# A nanobody against a Sneathia helix-turn-helix protein

The surface covered by this nanobody was a short loop and the helices on either side of it, a patch mixing charged side chains, oily ones and exposed backbone. It belongs to our target, an HTH cro/C1-type domain-containing protein from Sneathia, of which the sequence here may be just one domain.

Target: MKYKYQNLKDTIKEKGYMLEYIARELGISPITLNSKIKGTCPFKLPEMYKIIDTLDLKKEDILNIFFEIKSH

Starting nanobody: QVQLQESGGGLVQPGGSLRLSCAASGSVSGIQQMGWYRQDPGKGRELVALILNSGKTKYAGSVKGRFTISRDNAKNTVYLEMSSLKPEDTAVYYCNAGEWGEDDDELSFWGQGTQVTVSS

Structure prediction before any mutation:
């Protein structure tokens, strides 16, 4: 059981970003970002909005990543 | 295992142009992200521009429209075309490369930096 937000980490990797860059966009350290992805520290709503914008996430992606709702 | 070599820095007048180059060597096949950062004395490094293997680019707001990042995959080299340079652009510019290692670890590589000075 690796990460609460494994779909987010997979999406970051698939799109070719590094976590360090995403953390910088959020204004947090990479260690803090990794803790949030693991689920040991919660995401704040502004951080979620920034991730959505930075990764250019679509509605389906947002649901799969943050709410564990899969689409057909 | 990745070495980055920057070049192209120098002294220019306001409104001038420079082209920075960053050649990557070593185990370069895994690099997924390259970019340019800059640092004023006594401050942290700030992102200037980023390019992904997909060709997608990102820019800091302060340089958008004036700087262009590009990549030559055959040479494993990224470029930063800087135009309409301002004194505020004076900094040491660092090349960065990132790749995903095994077990979702990140690997990050930095160049030694090249000085850009914009002064009358």
């Amino acid at each position: 059981m690796k990460y609460k937000y494994q779909n987010l980490k997979d999406t970051i990797k698939e799109k070719g970003y590094m976590l360090e860059y995403i953390a910088r966009e959020l204004g947090i350290s990479p260690i803090t970002l990794n803790s949030k992805i693991k689920g040991t520290c919660p995401f704040k709503l502004p951080e979620m909005y920034k991730i959505i914008d930075t990764l250019d996430l679509k509605k389906e992606d947002i649901l799969n990543i943050f709410f564990e709702i899969k689409s057909h | 295992q990745v070495q980055l070599q920057e070049s192209g820095g120098g002294l220019v007048q306001p409104g001038g142009s420079l082209r920075l180059s960053c050649a990557a060597s070593g185990s370069v096949s895994g690099i997924q992200q390259m970019g340019w950062y800059r640092q004023d004395p006594g401050k942290g490094r700030e992102l200037v521009a980023l390019i992904l293997n997909s060709g997608k680019t990102k820019y800091a707001g302060s340089v958008k429209g004036r700087f262009t990042i590009s990549r030559d995959n055959a040479k494993n080299t990224v470029y930063l075309e800087m135009s309409s340079l301002k004194p505020e652009d004076t900094a040491v510019y660092y090349c960065n490369a990132g790749e995903w290692g095994e077990d979702d670890d990140e690997l990050s590589f930095w160049g030694q930096g090249t000085q850009v000075t914009v002064s009358s």

Every structure and binding outcome here was computed, and none was measured in an assay. Numbering runs sequentially along each chain, without an antibody scheme. Mutations were always in the binder, and each mutant was built on, and compared with, the best design so far: the incumbent.

At the outset, the binder's CDR3 lay across target K9, K13, M18, L19 and E20, while CDR2 met target G16, Y17, Y21 and T54. From CDR1, Q33 hydrogen-bonded to the backbone of target M18, and the framework touched target E20, Y21 and R24.

## The loops flanking the target's M18

We began with K58R/D104L, which, per the model, probably boosted affinity. Binder D104 had formed a salt bridge with target K13. Leucine gave that up and nestled among target Y3, K9, L19, N34, I37 and K38. Even lysines have long hydrocarbon stems, so these made plausible neighbors for an oily side chain. Meanwhile, binder R58 kept the hydrogen bond to the backbone of target T54, added one to Y17 and leaned on Y21. Either mutation could have helped, and both entered the incumbent.

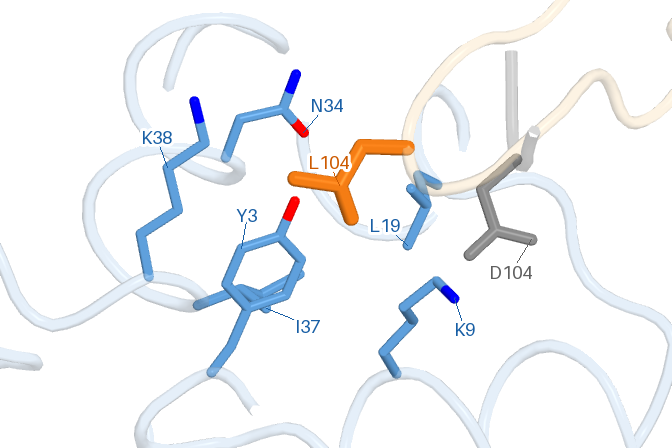
D104L among target Y3, K9, L19, N34, I37 and K38, with the old binder laid onto the new pose, the old side chain gray, the new one orange and target residues blue. Only one of the repeated predictions is pictured each time, with dashes for its possible hydrogen bonds; a bond that most other predictions lack is treated as absent in the text.

With W100R/E106D, the predicted interaction was undermined. Arginine kept the tryptophan's contacts with target K13, M18 and the Y17 backbone, and bonded to the I12 backbone, but left G16. The shorter D106 lost the bond to the target's E20 backbone, and binder L104 slipped from target Y3 and N34. Perhaps the whole loop sat less well.

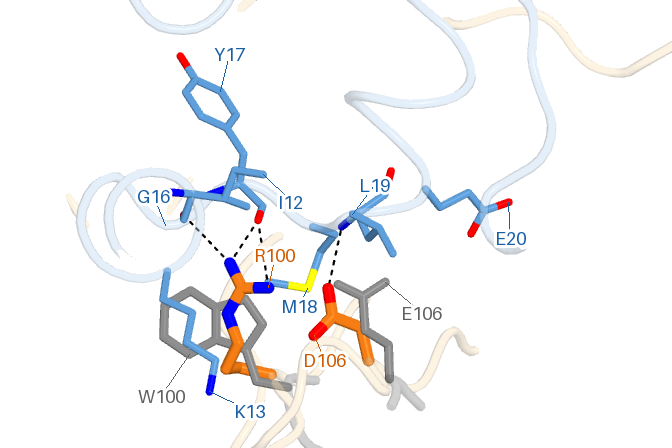
W100R and E106D beside target I12, K13 and G16 through E20.

Once Q32Y/R58W was made, the binder was expected to grip far more loosely than the incumbent. The model could not place it reliably, so there were no new contacts to read. Binder Q32 had rested on target M18, and R58 had bonded to target Y17 and T54. Bulky rings may have fitted poorly at either site.

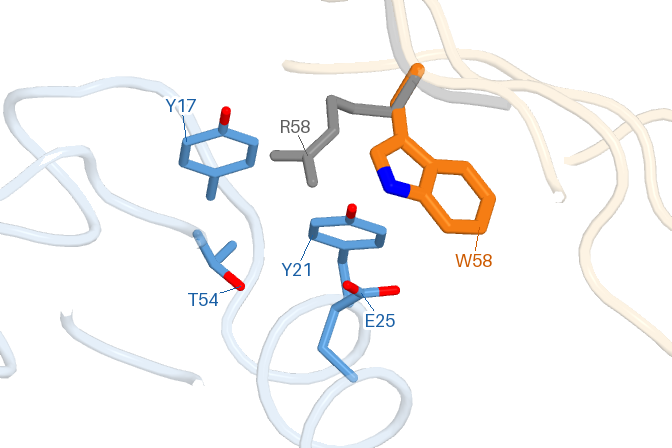
R58W near target Y17, Y21, E25 and T54, with the mutant laid onto the earlier design's pose.

The CDR1 and CDR3 mutations Q32N/W100F/E106D greatly weakened predicted binding, again leaving the pose uncertain. All three shortened or shrank side chains touching target M18, and phenylalanine lacks the ring NH with which tryptophan can bond to backbone. We could not assign the loss to any one.

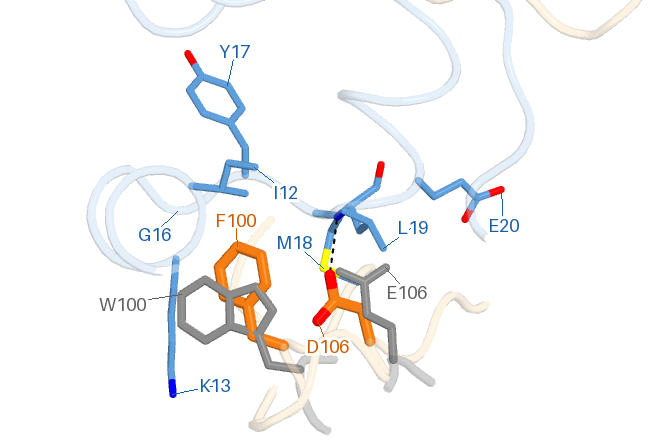
W100F and E106D beside target I12, K13 and G16 through E20.

Between the incumbent and E99R/E106D, neither was the better predicted binder. Position 99 only grazed target M18 with either charge. This time D106 reproduced the glutamate's contacts with target M18 and L19, and its bonds to the L19 and E20 backbone. Aspartate could apparently do that job, but the incumbent stayed.

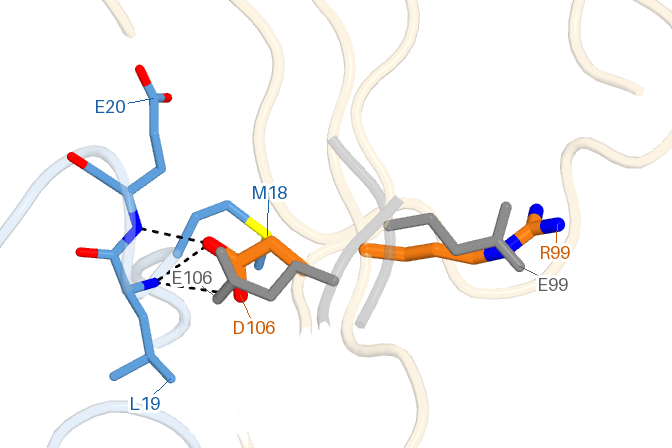
E106D and E99R near target M18, L19 and E20.

L50I/E106D, by the model's estimate, probably raised affinity. Binder L50 had touched only target Y21 in the incumbent, whereas isoleucine reached Y17 too, while D106 preserved the glutamate's contacts. The branched side chain may have fitted the two tyrosines more snugly, although it was never tested alone. Both mutations were carried forward.

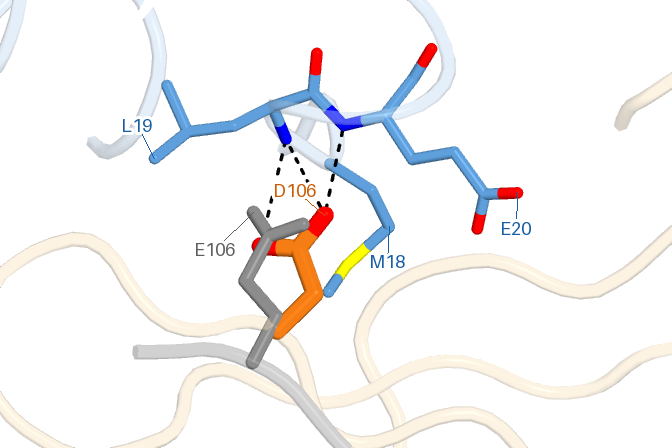
E106D against target M18, L19 and E20.

## The target's tyrosines and the edges of CDR3

L52V/S108T undermined the computed interaction. Valine still met target G16 and Y17, as leucine had, while threonine gave up the serine's faint touch on target E20. Elsewhere, binder D103 lost a salt bridge with target K9. These small shifts did not clearly explain the result.

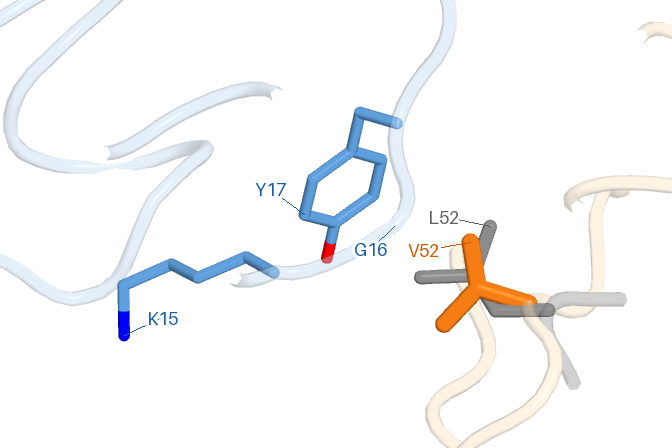
L52V beside target K15, G16 and Y17.

With Q33R/I50L/W100Q in place, the predicted grip was far looser, and no dependable pose emerged. This mutant replaced the glutamine bonded to the target's M18 backbone, undid the isoleucine against Y17 and Y21, and removed the ring lying on I12, K13 and L19. Any of those might have mattered.

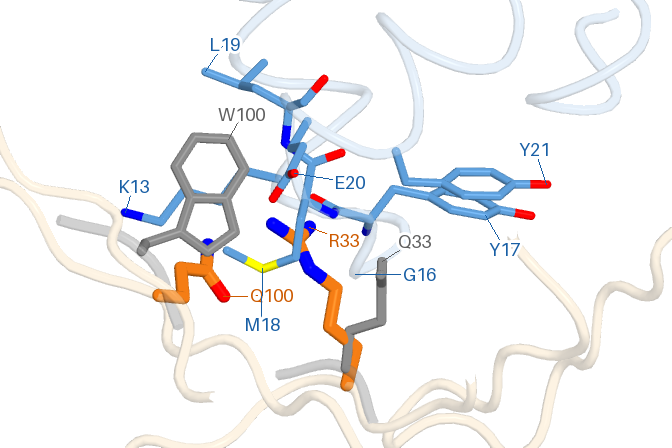
W100Q and Q33R near target K13 and G16 through Y21, with the mutant laid onto the earlier design's pose.

The CDR2 and CDR3 mutations L52F/R58G/D106E weakened modelled binding. Phenylalanine traded target G16 for Y21, and glycine surrendered the arginine's hold on target T54. Glutamate kept its backbone bonds but brought its negative charge close to target E20. Binder Q33 also lost its bond to the target's M18 backbone, and I50 left target Y17, so the cost was plausibly shared.

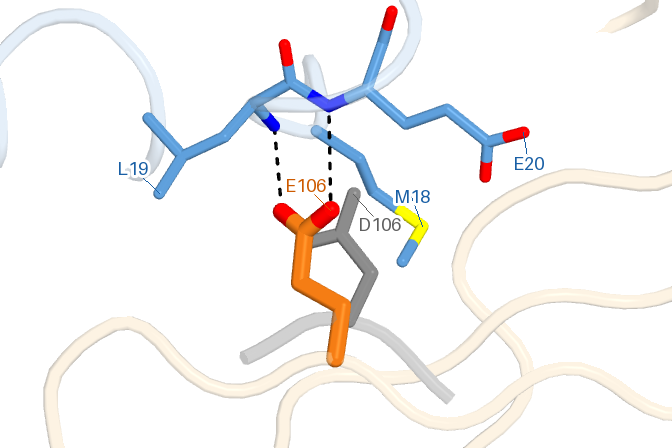
D106E against target M18, L19 and E20.

Comparing E99Y/D103N with the incumbent, the model favored neither. Position 99 again just brushed target M18. Asparagine lost the aspartate's hydrogen bond to target Y3 and salt bridge with K9, while binder Q32 and Y37 gained bonds to target K13 and E20, respectively. Either those gains compensated or D103 contributed little. We kept the incumbent.

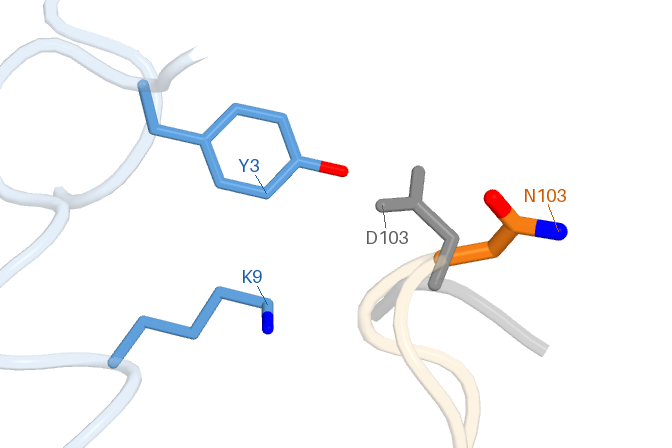
D103N near target Y3 and K9.

## CDR3 between the target's helices

According to the model, L52S/L104V/S108D probably lowered affinity sharply, leaving no trustworthy pose. Serine removed oily surface facing target G16 and Y17, valine shortened the reach toward L19 and I37, and aspartate introduced an acid near E20. Each was a possible liability.

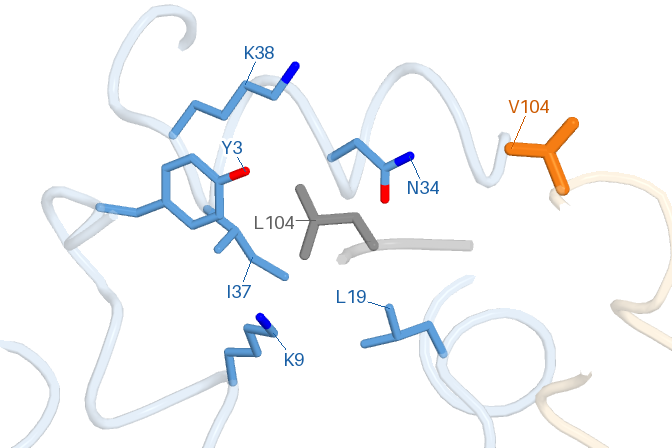
L104V among target Y3, K9, L19, N34, I37 and K38, with the mutant laid onto the earlier design's pose.

Through G101R/L104D, the predicted interaction was severely undermined. Position 101 made no lasting contact before or after. D104 bonded to target Y3 and paired with K9, displacing binder D103 as their partner, but abandoned target L19, N34, I37 and K38. I take this to suggest that polar bonds were a poor substitute for filling that pocket, though losing the flexible glycine may also have hurt.

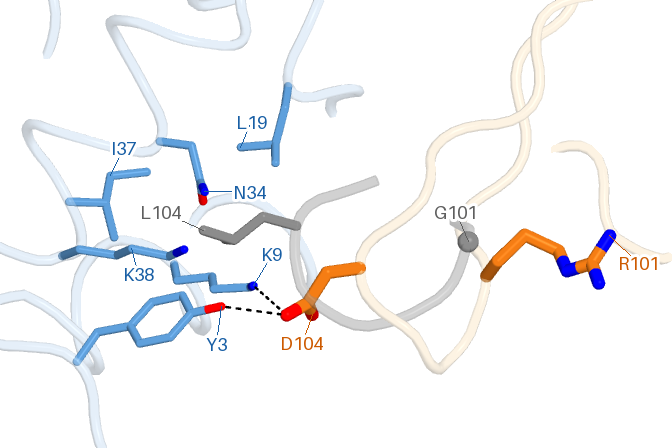
L104D and G101R near target Y3, K9, L19, N34, I37 and K38.

After R58I/D103V/L104F, the binder was expected to hold far less tightly, and its placement was unresolved. The mutations removed side chains bonding to target T54, Y3 and K9, and put a rigid ring where leucine had fitted. Being hydrophobic may not have been enough.

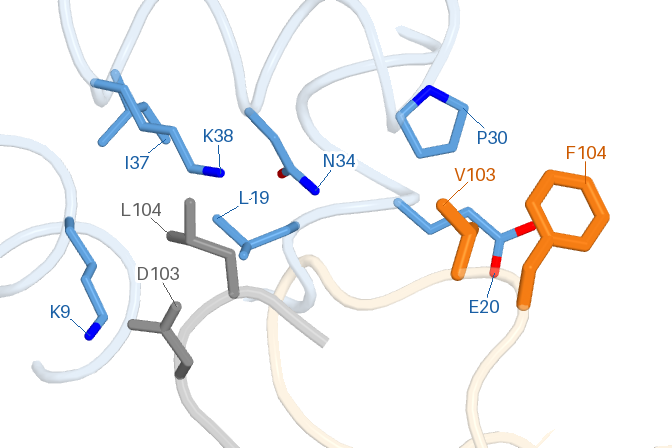
L104F and D103V near target K9, L19, E20, P30, N34, I37 and K38, with the mutant laid onto the earlier design's pose.

R58K/G98A/W100Q, spanning CDR2 and CDR3, weakened predicted binding. Alanine gained firmer contact with target M18, and glutamine bonded to the backbone of I12, K13 and Y17, though it left L19. Lysine lay against target Y17 and Y21 but lost T54, and binder Q33 and D103 lost hydrogen bonds. New bonds in one place evidently did not guarantee a better interface overall.

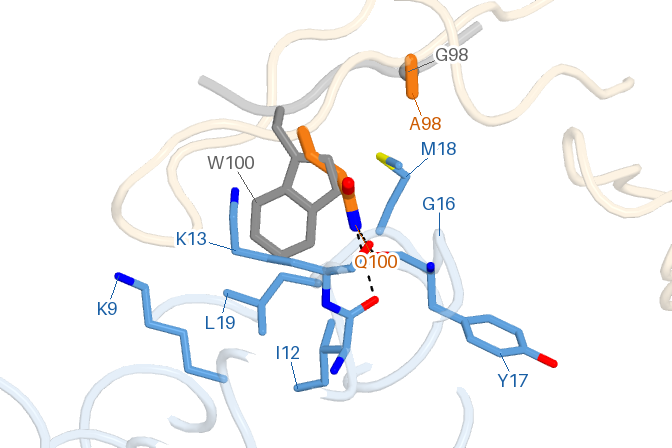
W100Q and G98A beside target K9, I12, K13 and G16 through L19.

Of the incumbent and L104V/S108G, the better predicted binder was the incumbent, by far. The mutant had no reliable pose. Since binder S108 had scarcely met target E20, I suspect valine was too short for the leucine's pocket, although glycine could also have loosened the loop.

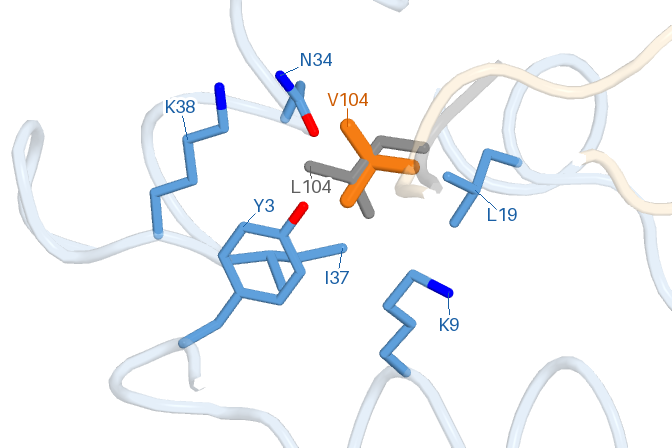
L104V among target Y3, K9, L19, N34, I37 and K38.

## CDR3 along the target's exposed backbone

Per the model, D103G/D106W probably cut affinity steeply, and the complex could not be placed with confidence. Binder D103 had engaged target Y3 and K9, but replacing it had been tolerated once before. Suspicion therefore leaned toward tryptophan, which could not accept hydrogen bonds from the target's L19 and E20 backbone as a carboxylate could.

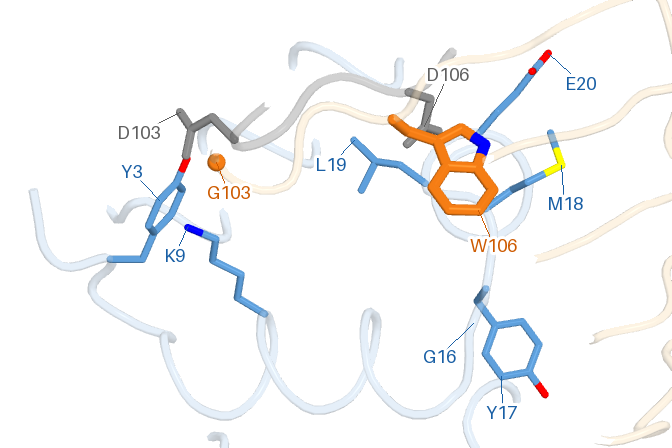
D106W and D103G near target Y3, K9 and G16 through E20.

With L52T/L104Y, the computed interaction was badly undermined, and no firm pose remained. Threonine put a smaller, polar group by target G16 and Y17, while tyrosine may have crowded the space around L19 and I37. Their effects could not be separated.

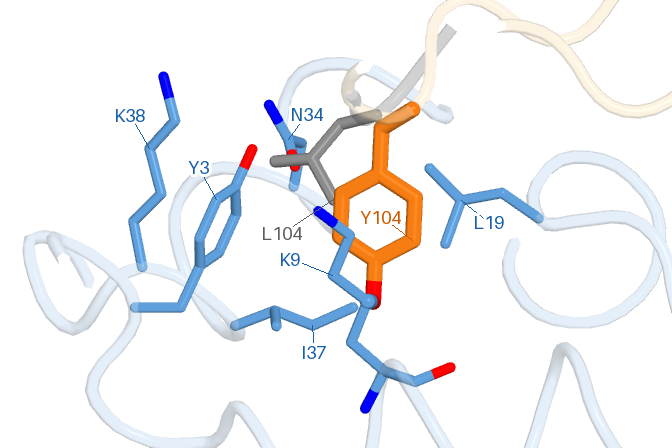
L104Y among target Y3, K9, L19, N34, I37 and K38.

Once L104N/D106Y/L107M was made, the expected grip was much looser, again without a credible pose. Binder L107 had only skimmed target M18. The likelier causes were a polar amide in the leucine's pocket and a ring in place of the backbone-binding acid.

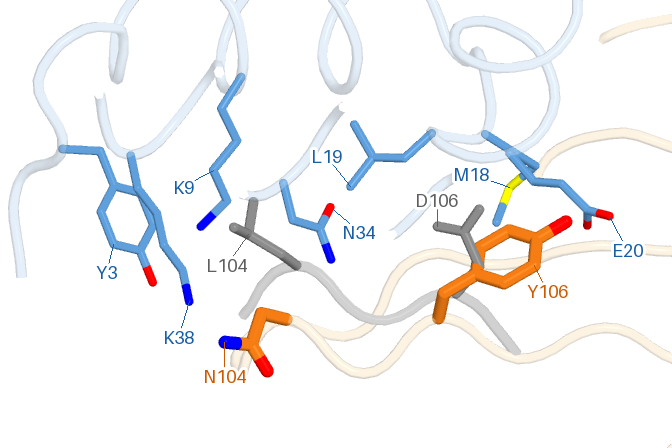
L104N and D106Y near target Y3, K9, M18, L19, E20, N34 and K38, with the mutant laid onto the earlier design's pose.

The CDR3 mutations E99R/W100R/L107I strengthened predicted binding. Positions 99 and 107 remained marginal to target M18. Where tryptophan had lain on target I12, K13 and L19, arginine stretched along K13, M18 and L19 and bonded to the K9 backbone, despite the like charge nearby. Binder Q32, Y37 and R58 also gained contacts, with target G16, E20 and the D53 backbone, respectively. W100R had appeared earlier in a losing mutant, so its value may depend on its neighbors. All three mutations were kept.

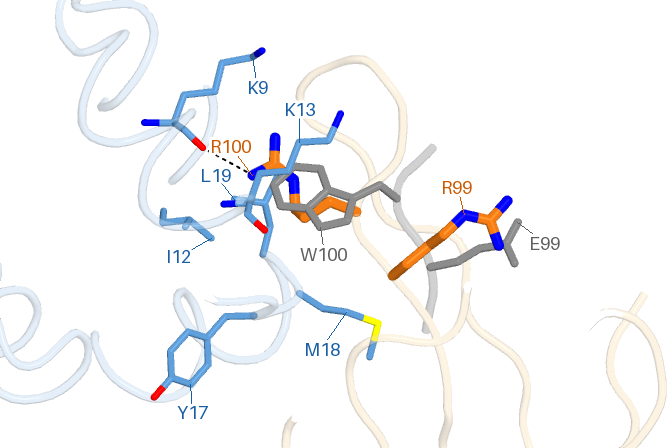
W100R and E99R beside target K9, I12, K13, Y17, M18 and L19.

## The whole interface

That mutant was the best design overall, carrying L50I/K58R/E99R/W100R/D104L/E106D/L107I. It had a confidently modelled interface and was predicted to bind far better than the start.

Final nanobody: QVQLQESGGGLVQPGGSLRLSCAASGSVSGIQQMGWYRQDPGKGRELVAIILNSGKTRYAGSVKGRFTISRDNAKNTVYLEMSSLKPEDTAVYYCNAGRRGEDLDDISFWGQGTQVTVSS

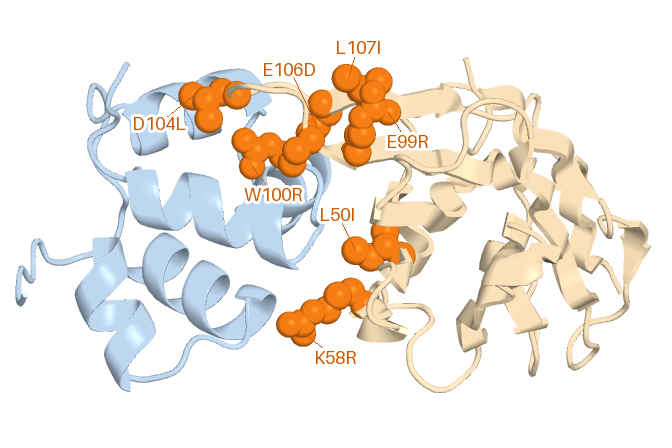
The final complex, with the target pale blue, the binder pale orange and side chains that differ from the start as orange spheres.

So what did this target want? Remembering that mutations always came in groups, the predictions favored leucine at binder position 104, filling the pocket of target Y3, K9, L19, N34, I37 and K38. Every mutant with a shorter, aromatic or polar replacement fared far worse. At 106 they favored an acid for the target's L19 and E20 backbone, with aspartate perhaps keeping its charge farther from the E20 side chain.

Around the target's tyrosines, they favored aliphatic I50 and L52, with R58 reaching the T54 backbone and, in the final model, forming a salt bridge with target D56. Position 100 suited a long side chain with hydrocarbon surface, tryptophan or arginine depending on context, while 99 seemed permissive. Binder Q33 held the target's M18 backbone, and framework Y37, R45 and L47 contributed contacts that were never tested by mutation.

The predictions argued against rings at 104 or 106, against shrinking 52 or 58, and against trading a well-fitted hydrophobic contact for a salt bridge.